Q: What surface does the nanobody cover on this target, a bacterial MPN domain-containing protein?
Target sequence: MILNNEQINYIINHAKKEYPKEVCGIIAGIVDNVKKIYRMKNVSEKPEICYFMDAKEQFKIFKKIRKQSFELLGIYHSHTNSKAYPSLRDVEMAYYDNVVYLIVSLENFNNPKIKAYKILNKKIKEQNIEKG
Starting nanobody sequence: EVQLVESGGGLVQPGGSLRLSCAASGRTVSSINMGWFRQAPGQEREFVALIVENSDLTDYSDSAKGRFTISRDNAKNTVYLQMNSLKPEDTGVYFCAASDFIFNLGRYWGQGTQVTVSS

The two are predicted to dock like this:
Amino acid sequence: MILNNEQINYIINHAKKEYPKEVCGIIAGIVDNVKKIYRMKNVSEKPEICYFMDAKEQFKIFKKIRKQSFELLGIYHSHTNSKAYPSLRDVEMAYYDNVVYLIVSLENFNNPKIKAYKILNKKIKEQNIEKG
Amino acid sequence: EVQLVESGGGLVQPGGSLRLSCAASGRTVSSINMGWFRQAPGQEREFVALIVENSDLTDYSDSAKGRFTISRDNAKNTVYLQMNSLKPEDTGVYFCAASDFIFNLGRYWGQGTQVTVSS
Repeated sequence: MILNNEQINYIINHAKKEYPKEVCGIIAGIVDNVKKIYRMKNVSEKPEICYFMDAKEQFKIFKKIRKQSFELLGIYHSHTNSKAYPSLRDVEMAYYDNVVYLIVSLENFNNPKIKAYKILNKKIKEQNIEKG
Repeated sequence: EVQLVESGGGLVQPGGSLRLSCAASGRTVSSINMGWFRQAPGQEREFVALIVENSDLTDYSDSAKGRFTISRDNAKNTVYLQMNSLKPEDTGVYFCAASDFIFNLGRYWGQGTQVTVSS
């Protein structure tokens, strides 16, 4: 997955703005090149410890991505009190192998960490974030 | 856990109609995004229709627009695909699918029901 500094900061700033609530979003583009990042509303009943994307917002972005001939490249969310690593819940929700999961950790608010993973058959494999 | 069982497939002449049913258990059909996919022999599964959770928002493939209608019946916990003006190219196995994530509808799949459009 190829991200430039502006795109990385866009994700980190989203996470900081909503702290201590988790944020989530959609990463779209072509092959490995990120073209659009969509901030999504976290509508979880417990937003400080988990995330859930609003279905109507998902639908709007789904149609935009298809119209632009982009593909889903990844999903991001933030952890407010834990490291940038998939939780058991994150693994259970990752039932398809064709997306990259980007996790922003604000465990240290002034030193955010961002890491990427693929989750295949409940196995976690770290992925590179390449600077574009 | 969600289980999906399709029914209503069969043999029909070109120009005919069929209504497919997808009976769900484990979740209410209004609380999860539901869709239909189909697979012709030797082809990959292709998207047909989507109905979004807790709404009347729907979407269709280009081949389904104007001929197919997805709907749900909350009392029967069932999603339907009404297929009109059927063509031989609509032949295939039709699968019901459900997911909380619209971009990946295939978290839960049914076993499929065969639709054959032939004179």

A: It covers a largely hydrophobic patch: a helical face running from A55 to R66, the strand residues I26, L72 and I75, and the loop residues F52, M53, Y95 and Y96. The binder's CDR2 lies against the helix, while its CDR3 reaches helix, strands and loops. Numbering is sequential along each chain, with no antibody scheme applied. All structures and effects on binding here are computed estimates, not measurements.

Q: With the starting design as the baseline, how would the binder fare carrying E53A in CDR2?

A: Likely far better, and this variant becomes the baseline. The glutamate packs against target A55, whereas alanine only grazes it, and binder S55 gains a contact with target K56. The benefit may come from removing a long, charged side chain from beside a nonpolar spot.

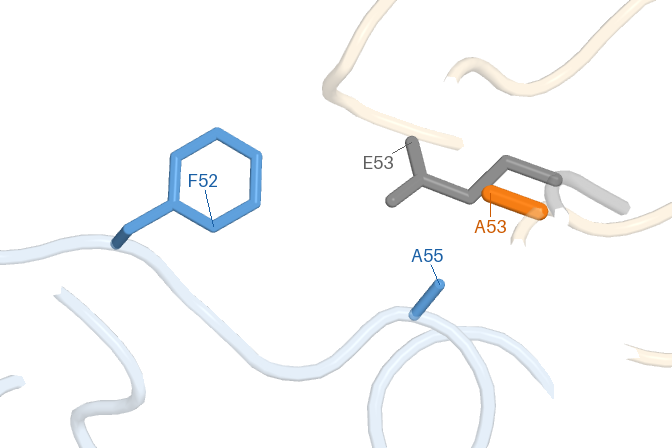
E53A near target F52 and A55, with the old side chain in gray, the new one in orange and target residues in blue. These views use one predicted model apiece and draw its polar contacts as dashes; the text counts only contacts that most of the models share.

Q: Does R107S in CDR3 disrupt association with the target?

A: Yes, association is predicted to weaken, so the baseline stands. Both arginine and serine touch target Y95, so the contacts alone do not explain the drop. Arginine's long, flat-ended side chain may cover an aromatic ring more fully.

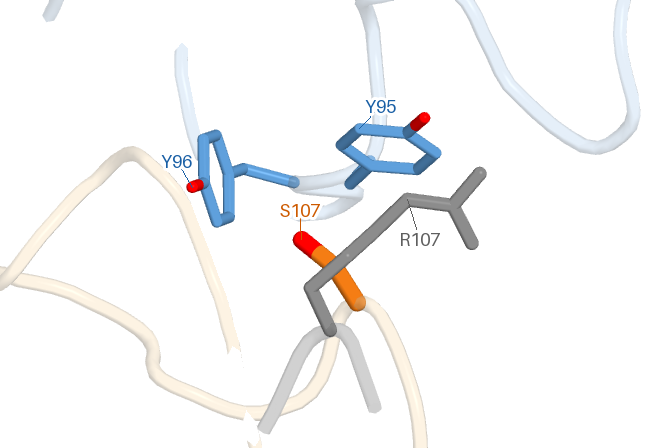
R107S beside target Y95 and Y96.

Q: Is the S99G variant, also in CDR3, a stronger binder than the baseline?

A: No, it is predicted to be weaker. The serine hydrogen-bonds to target Y96, while glycine makes no lasting contact with the target. Glycine also allows more backbone freedom, which could loosen the loop.

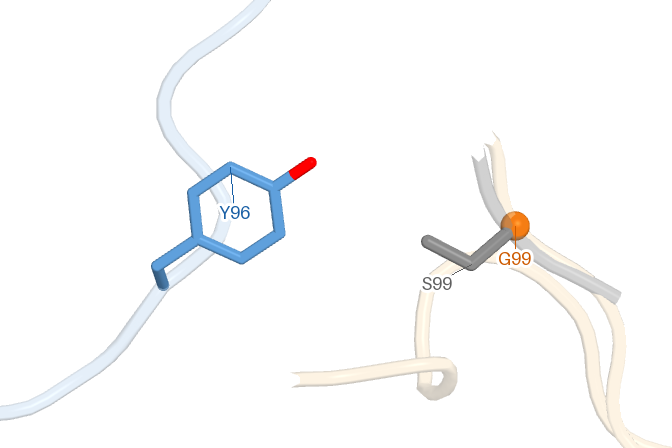
S99G beside target Y96.

Q: How would the binder fare with V52F in CDR2?

A: Likely far worse. The valine rests against A55 and F59 on the target helix. With phenylalanine, the model finds no reliable placement for the binder, so there are no new contacts to interpret. A plausible inference is that the ring is too large for the space.

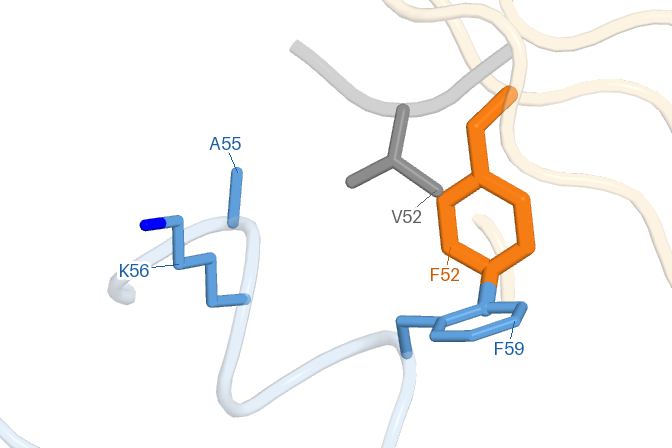
V52F near target A55, K56 and F59.

Q: Does F101Y in CDR3 interfere with association?

A: Yes, the predicted disruption is large. The phenylalanine sits among target I26, M53, L72, I75 and Y96. Tyrosine keeps M53 and Y96 and reaches target M93, but loses the three strand residues. Its hydroxyl is probably hard to bury among those nonpolar side chains. A new salt bridge from binder D59 to target K63 does not compensate.

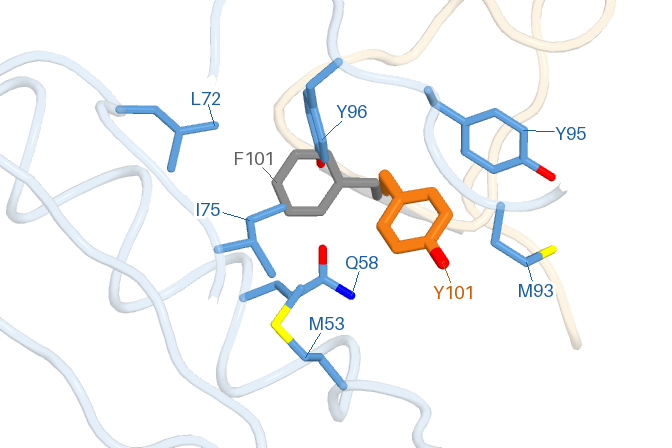
F101Y among target I26, M53, L72, I75, M93 and Y96.

Q: Does S55P in CDR2 make a stronger binder?

A: No, a far weaker one is expected. The serine lies against target K56, and with proline the complex has no dependable modelled arrangement. Proline restricts the backbone and removes its amide hydrogen, either of which might distort this loop.

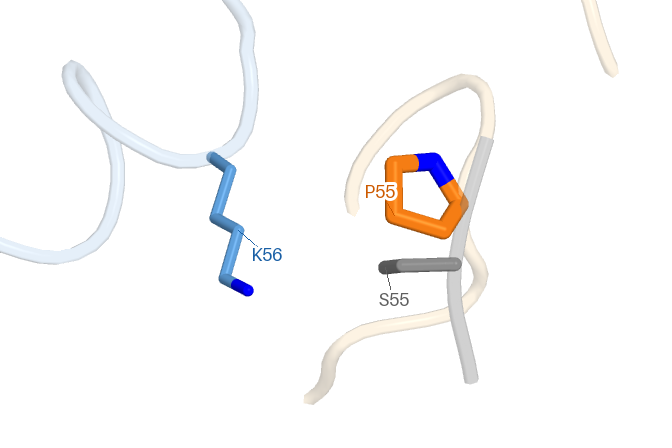
S55P beside target K56.

Q: Were the binder to carry V52Y, how would it compare with the baseline?

A: Likely far worse. Valine's packing against target A55 and F59 again gives way to an uncertain placement of the binder. Both aromatic replacements behave alike, which points to bulk as the problem more than to tyrosine's hydroxyl.

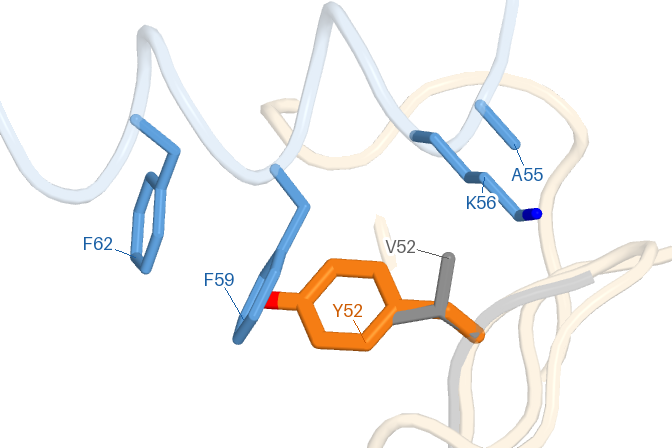
V52Y, with the variant laid onto the earlier design's pose, near target A55, K56, F59 and F62.

Q: Does N33F in CDR1 disrupt association?

A: No, association is predicted to improve, and the baseline now carries E53A+N33F. The asparagine only brushes target A55, while phenylalanine packs against both A55 and Q58. The ring seems to fill spare room beside the helix, covering alanine's methyl group and the nonpolar stem of the glutamine.

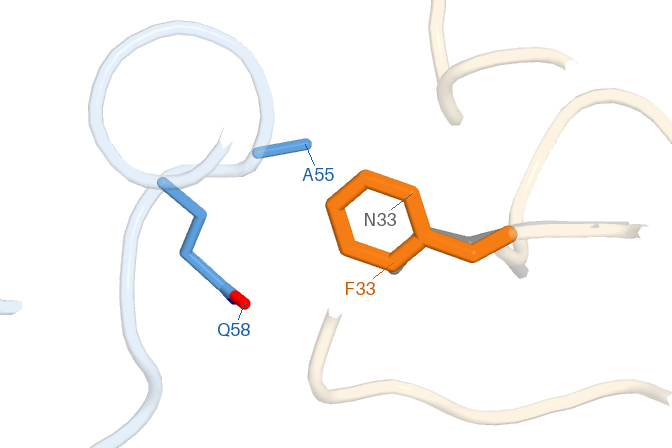
N33F beside target A55 and Q58.

Q: On this baseline, does S99G give a stronger binder?

A: No, the prediction is again weaker. Here the serine makes only marginal contact with target Y96, and glycine has no consistent partner. Binder I32 picks up target F52 and binder R107 picks up target M93, without offsetting the loss. The hydrogen bond seen earlier is therefore unlikely to be the whole explanation, and serine may also help hold the shape of CDR3.

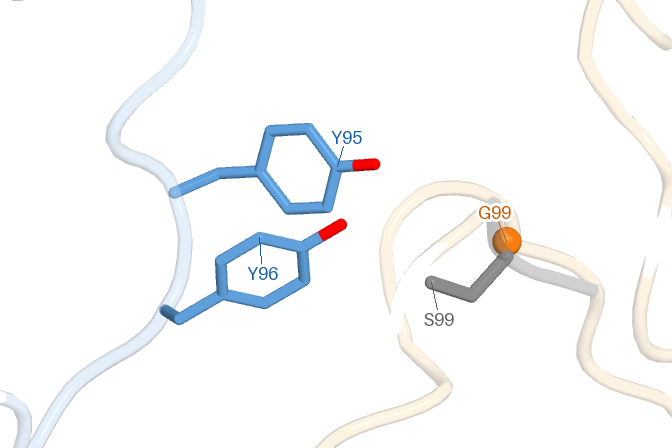
S99G near target Y95 and Y96.

Q: How would N54G in CDR2 fare?

A: Likely on par with the baseline, which stays in place. Asparagine and glycine both just skim target K56, so this side chain appears to contribute little to the interface.

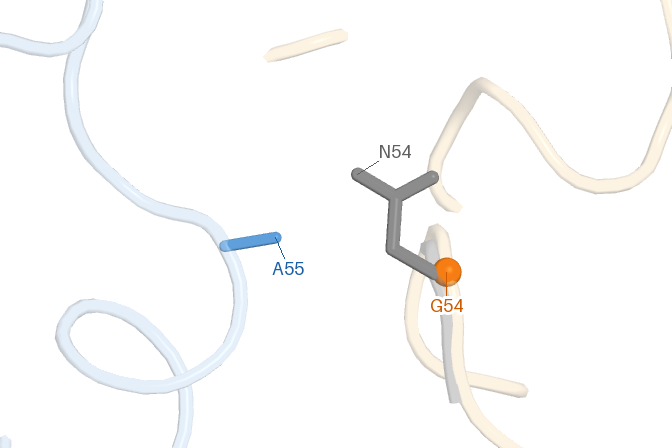
N54G near target A55.

Q: Does F103L in CDR3 disturb association?

A: Yes, severely, according to the prediction. The phenylalanine nestles among target I26, I61, F62, I65 and L72, where helix meets strands. Leucine keeps all of these except I61. Being hydrophobic is apparently not enough, as the site seems to need the size and flat shape of the ring.

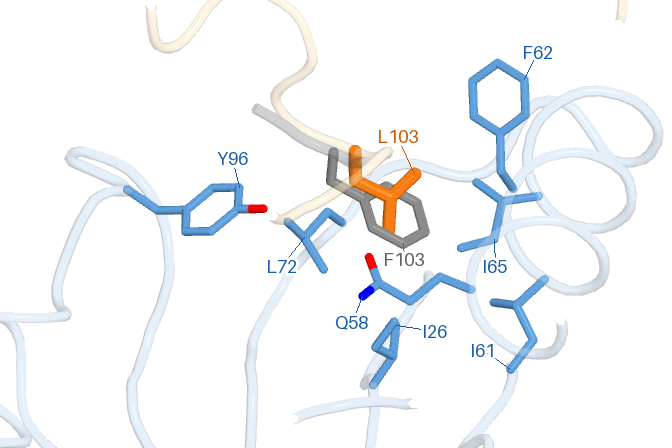
F103L among target I26, I61, F62, I65 and L72.

Q: Is the F103E variant stronger than the baseline?

A: No, it is computed to bind far more weakly. Glutamate touches target F62, L72 and Y96 but gives up I26, I61 and I65. Binder F101 also loses its hold on target I26, L72 and I75. A charge is probably costly in this greasy hollow, and the two phenylalanines may depend on each other to seat properly.

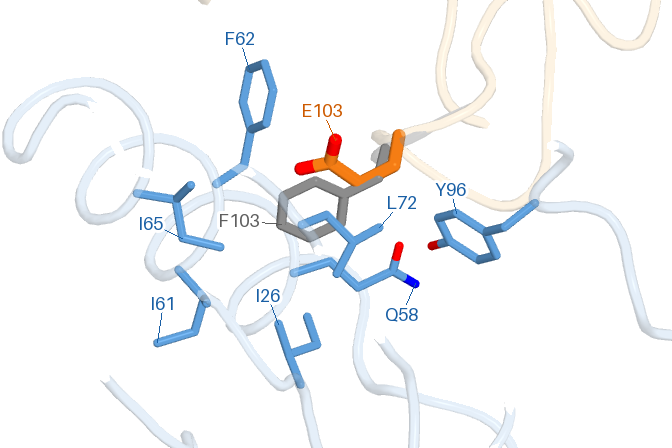
F103E among target I26, I61, F62, I65, L72 and Y96.

Q: What would A53P in CDR2 do for the binder?

A: Likely leave it about level, so alanine is kept. Proline packs against target A55, which alanine barely reaches, yet the closer contact brings no clear gain. This fits the idea that the earlier improvement here comes from shedding glutamate, with either compact, uncharged residue serving.

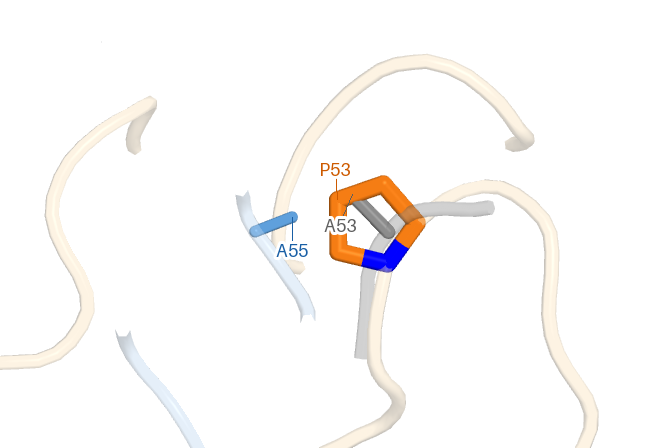
A53P beside target A55.

Q: Does I102L in CDR3 disrupt association?

A: Yes, it is expected to weaken. Both residues make a backbone hydrogen bond to target Q58 and pack against target Q58, F59 and F62, so the contacts offer no explanation. Isoleucine branches closer to the backbone, which may fit the helix better or steady the loop.

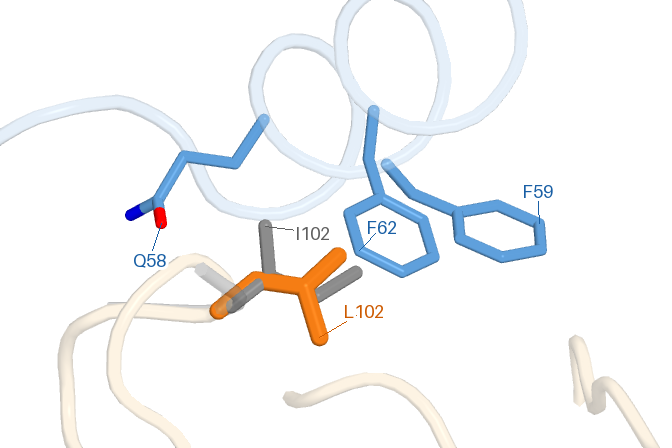
I102L against target Q58, F59 and F62.

Q: Is the L57W variant, in CDR2, a stronger binder?

A: No, it is predicted to be roughly equivalent, and leucine stays. Leucine touches target F59, and tryptophan extends that to target K56 and K60, while binder F103 loses contact with target I61. The position seems to have room for bulk, but the wider coverage yields no net benefit.

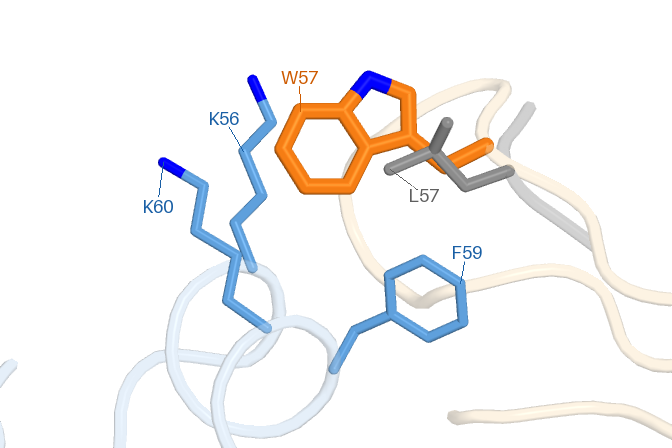
L57W near target K56, F59 and K60.

Q: Were the binder to carry F33W in CDR1, how would it do?

A: Likely far worse. Tryptophan retains phenylalanine's contacts with target A55 and Q58 and adds F59, while binder F103 loses target I61. That same loss accompanies L57W without a net penalty, so it is an incomplete explanation. The larger double ring may overfill a space that phenylalanine suits, nudging the binder out of its fit.

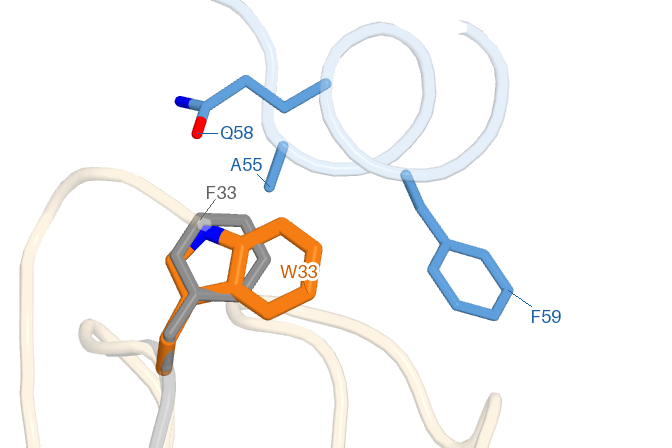
F33W against target A55, Q58 and F59.

Q: Which design comes out best overall?

A: The one carrying E53A+N33F. It is predicted to bind far better than the starting design, and its interface is modelled with confidence.
Final sequence: EVQLVESGGGLVQPGGSLRLSCAASGRTVSSIFMGWFRQAPGQEREFVALIVANSDLTDYSDSAKGRFTISRDNAKNTVYLQMNSLKPEDTGVYFCAASDFIFNLGRYWGQGTQVTVSS

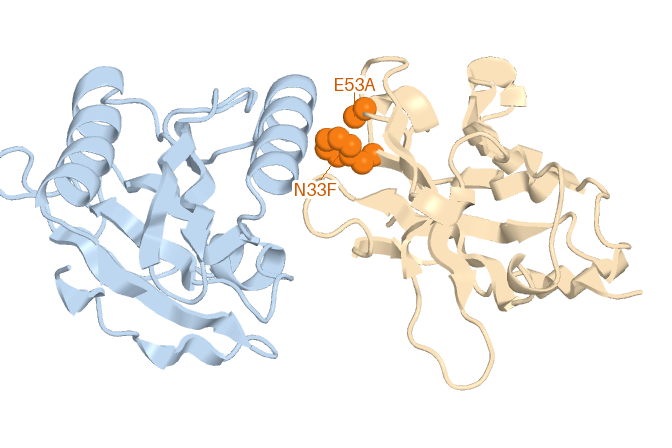
The whole final complex, with the target in pale blue, the binder in pale orange and the side chains changed by E53A+N33F as orange spheres.

Q: What does this target want from a binder?

A: The predictions favor a hydrophobic CDR3 core of precise shape. Binder F101 covers target M53 and the strand residues, F103 fills the hollow between helix and strands, and I102 lies along the helix with its backbone bonded to target Q58. Binder S99 and R107, near target Y96 and Y95, are both worth keeping.

Around target A55, the predictions favor matched sizes: phenylalanine at binder position 33, valine at 52, and alanine or proline at 53. Binder positions 54 and 57 look more forgiving. The modelled interface also retains a salt bridge from binder D59 to target R66 and a backbone hydrogen bond from binder D100 to target Q58, though no variant replaces either residue.

On the binder, the predictions argue against glutamate at 53 or 103, a hydroxyl on the ring at 101, leucine at 102 or 103, aromatics at 52, tryptophan at 33, proline at 55 and glycine at 99. Close fit appears to matter more to this surface than simply touching more of it.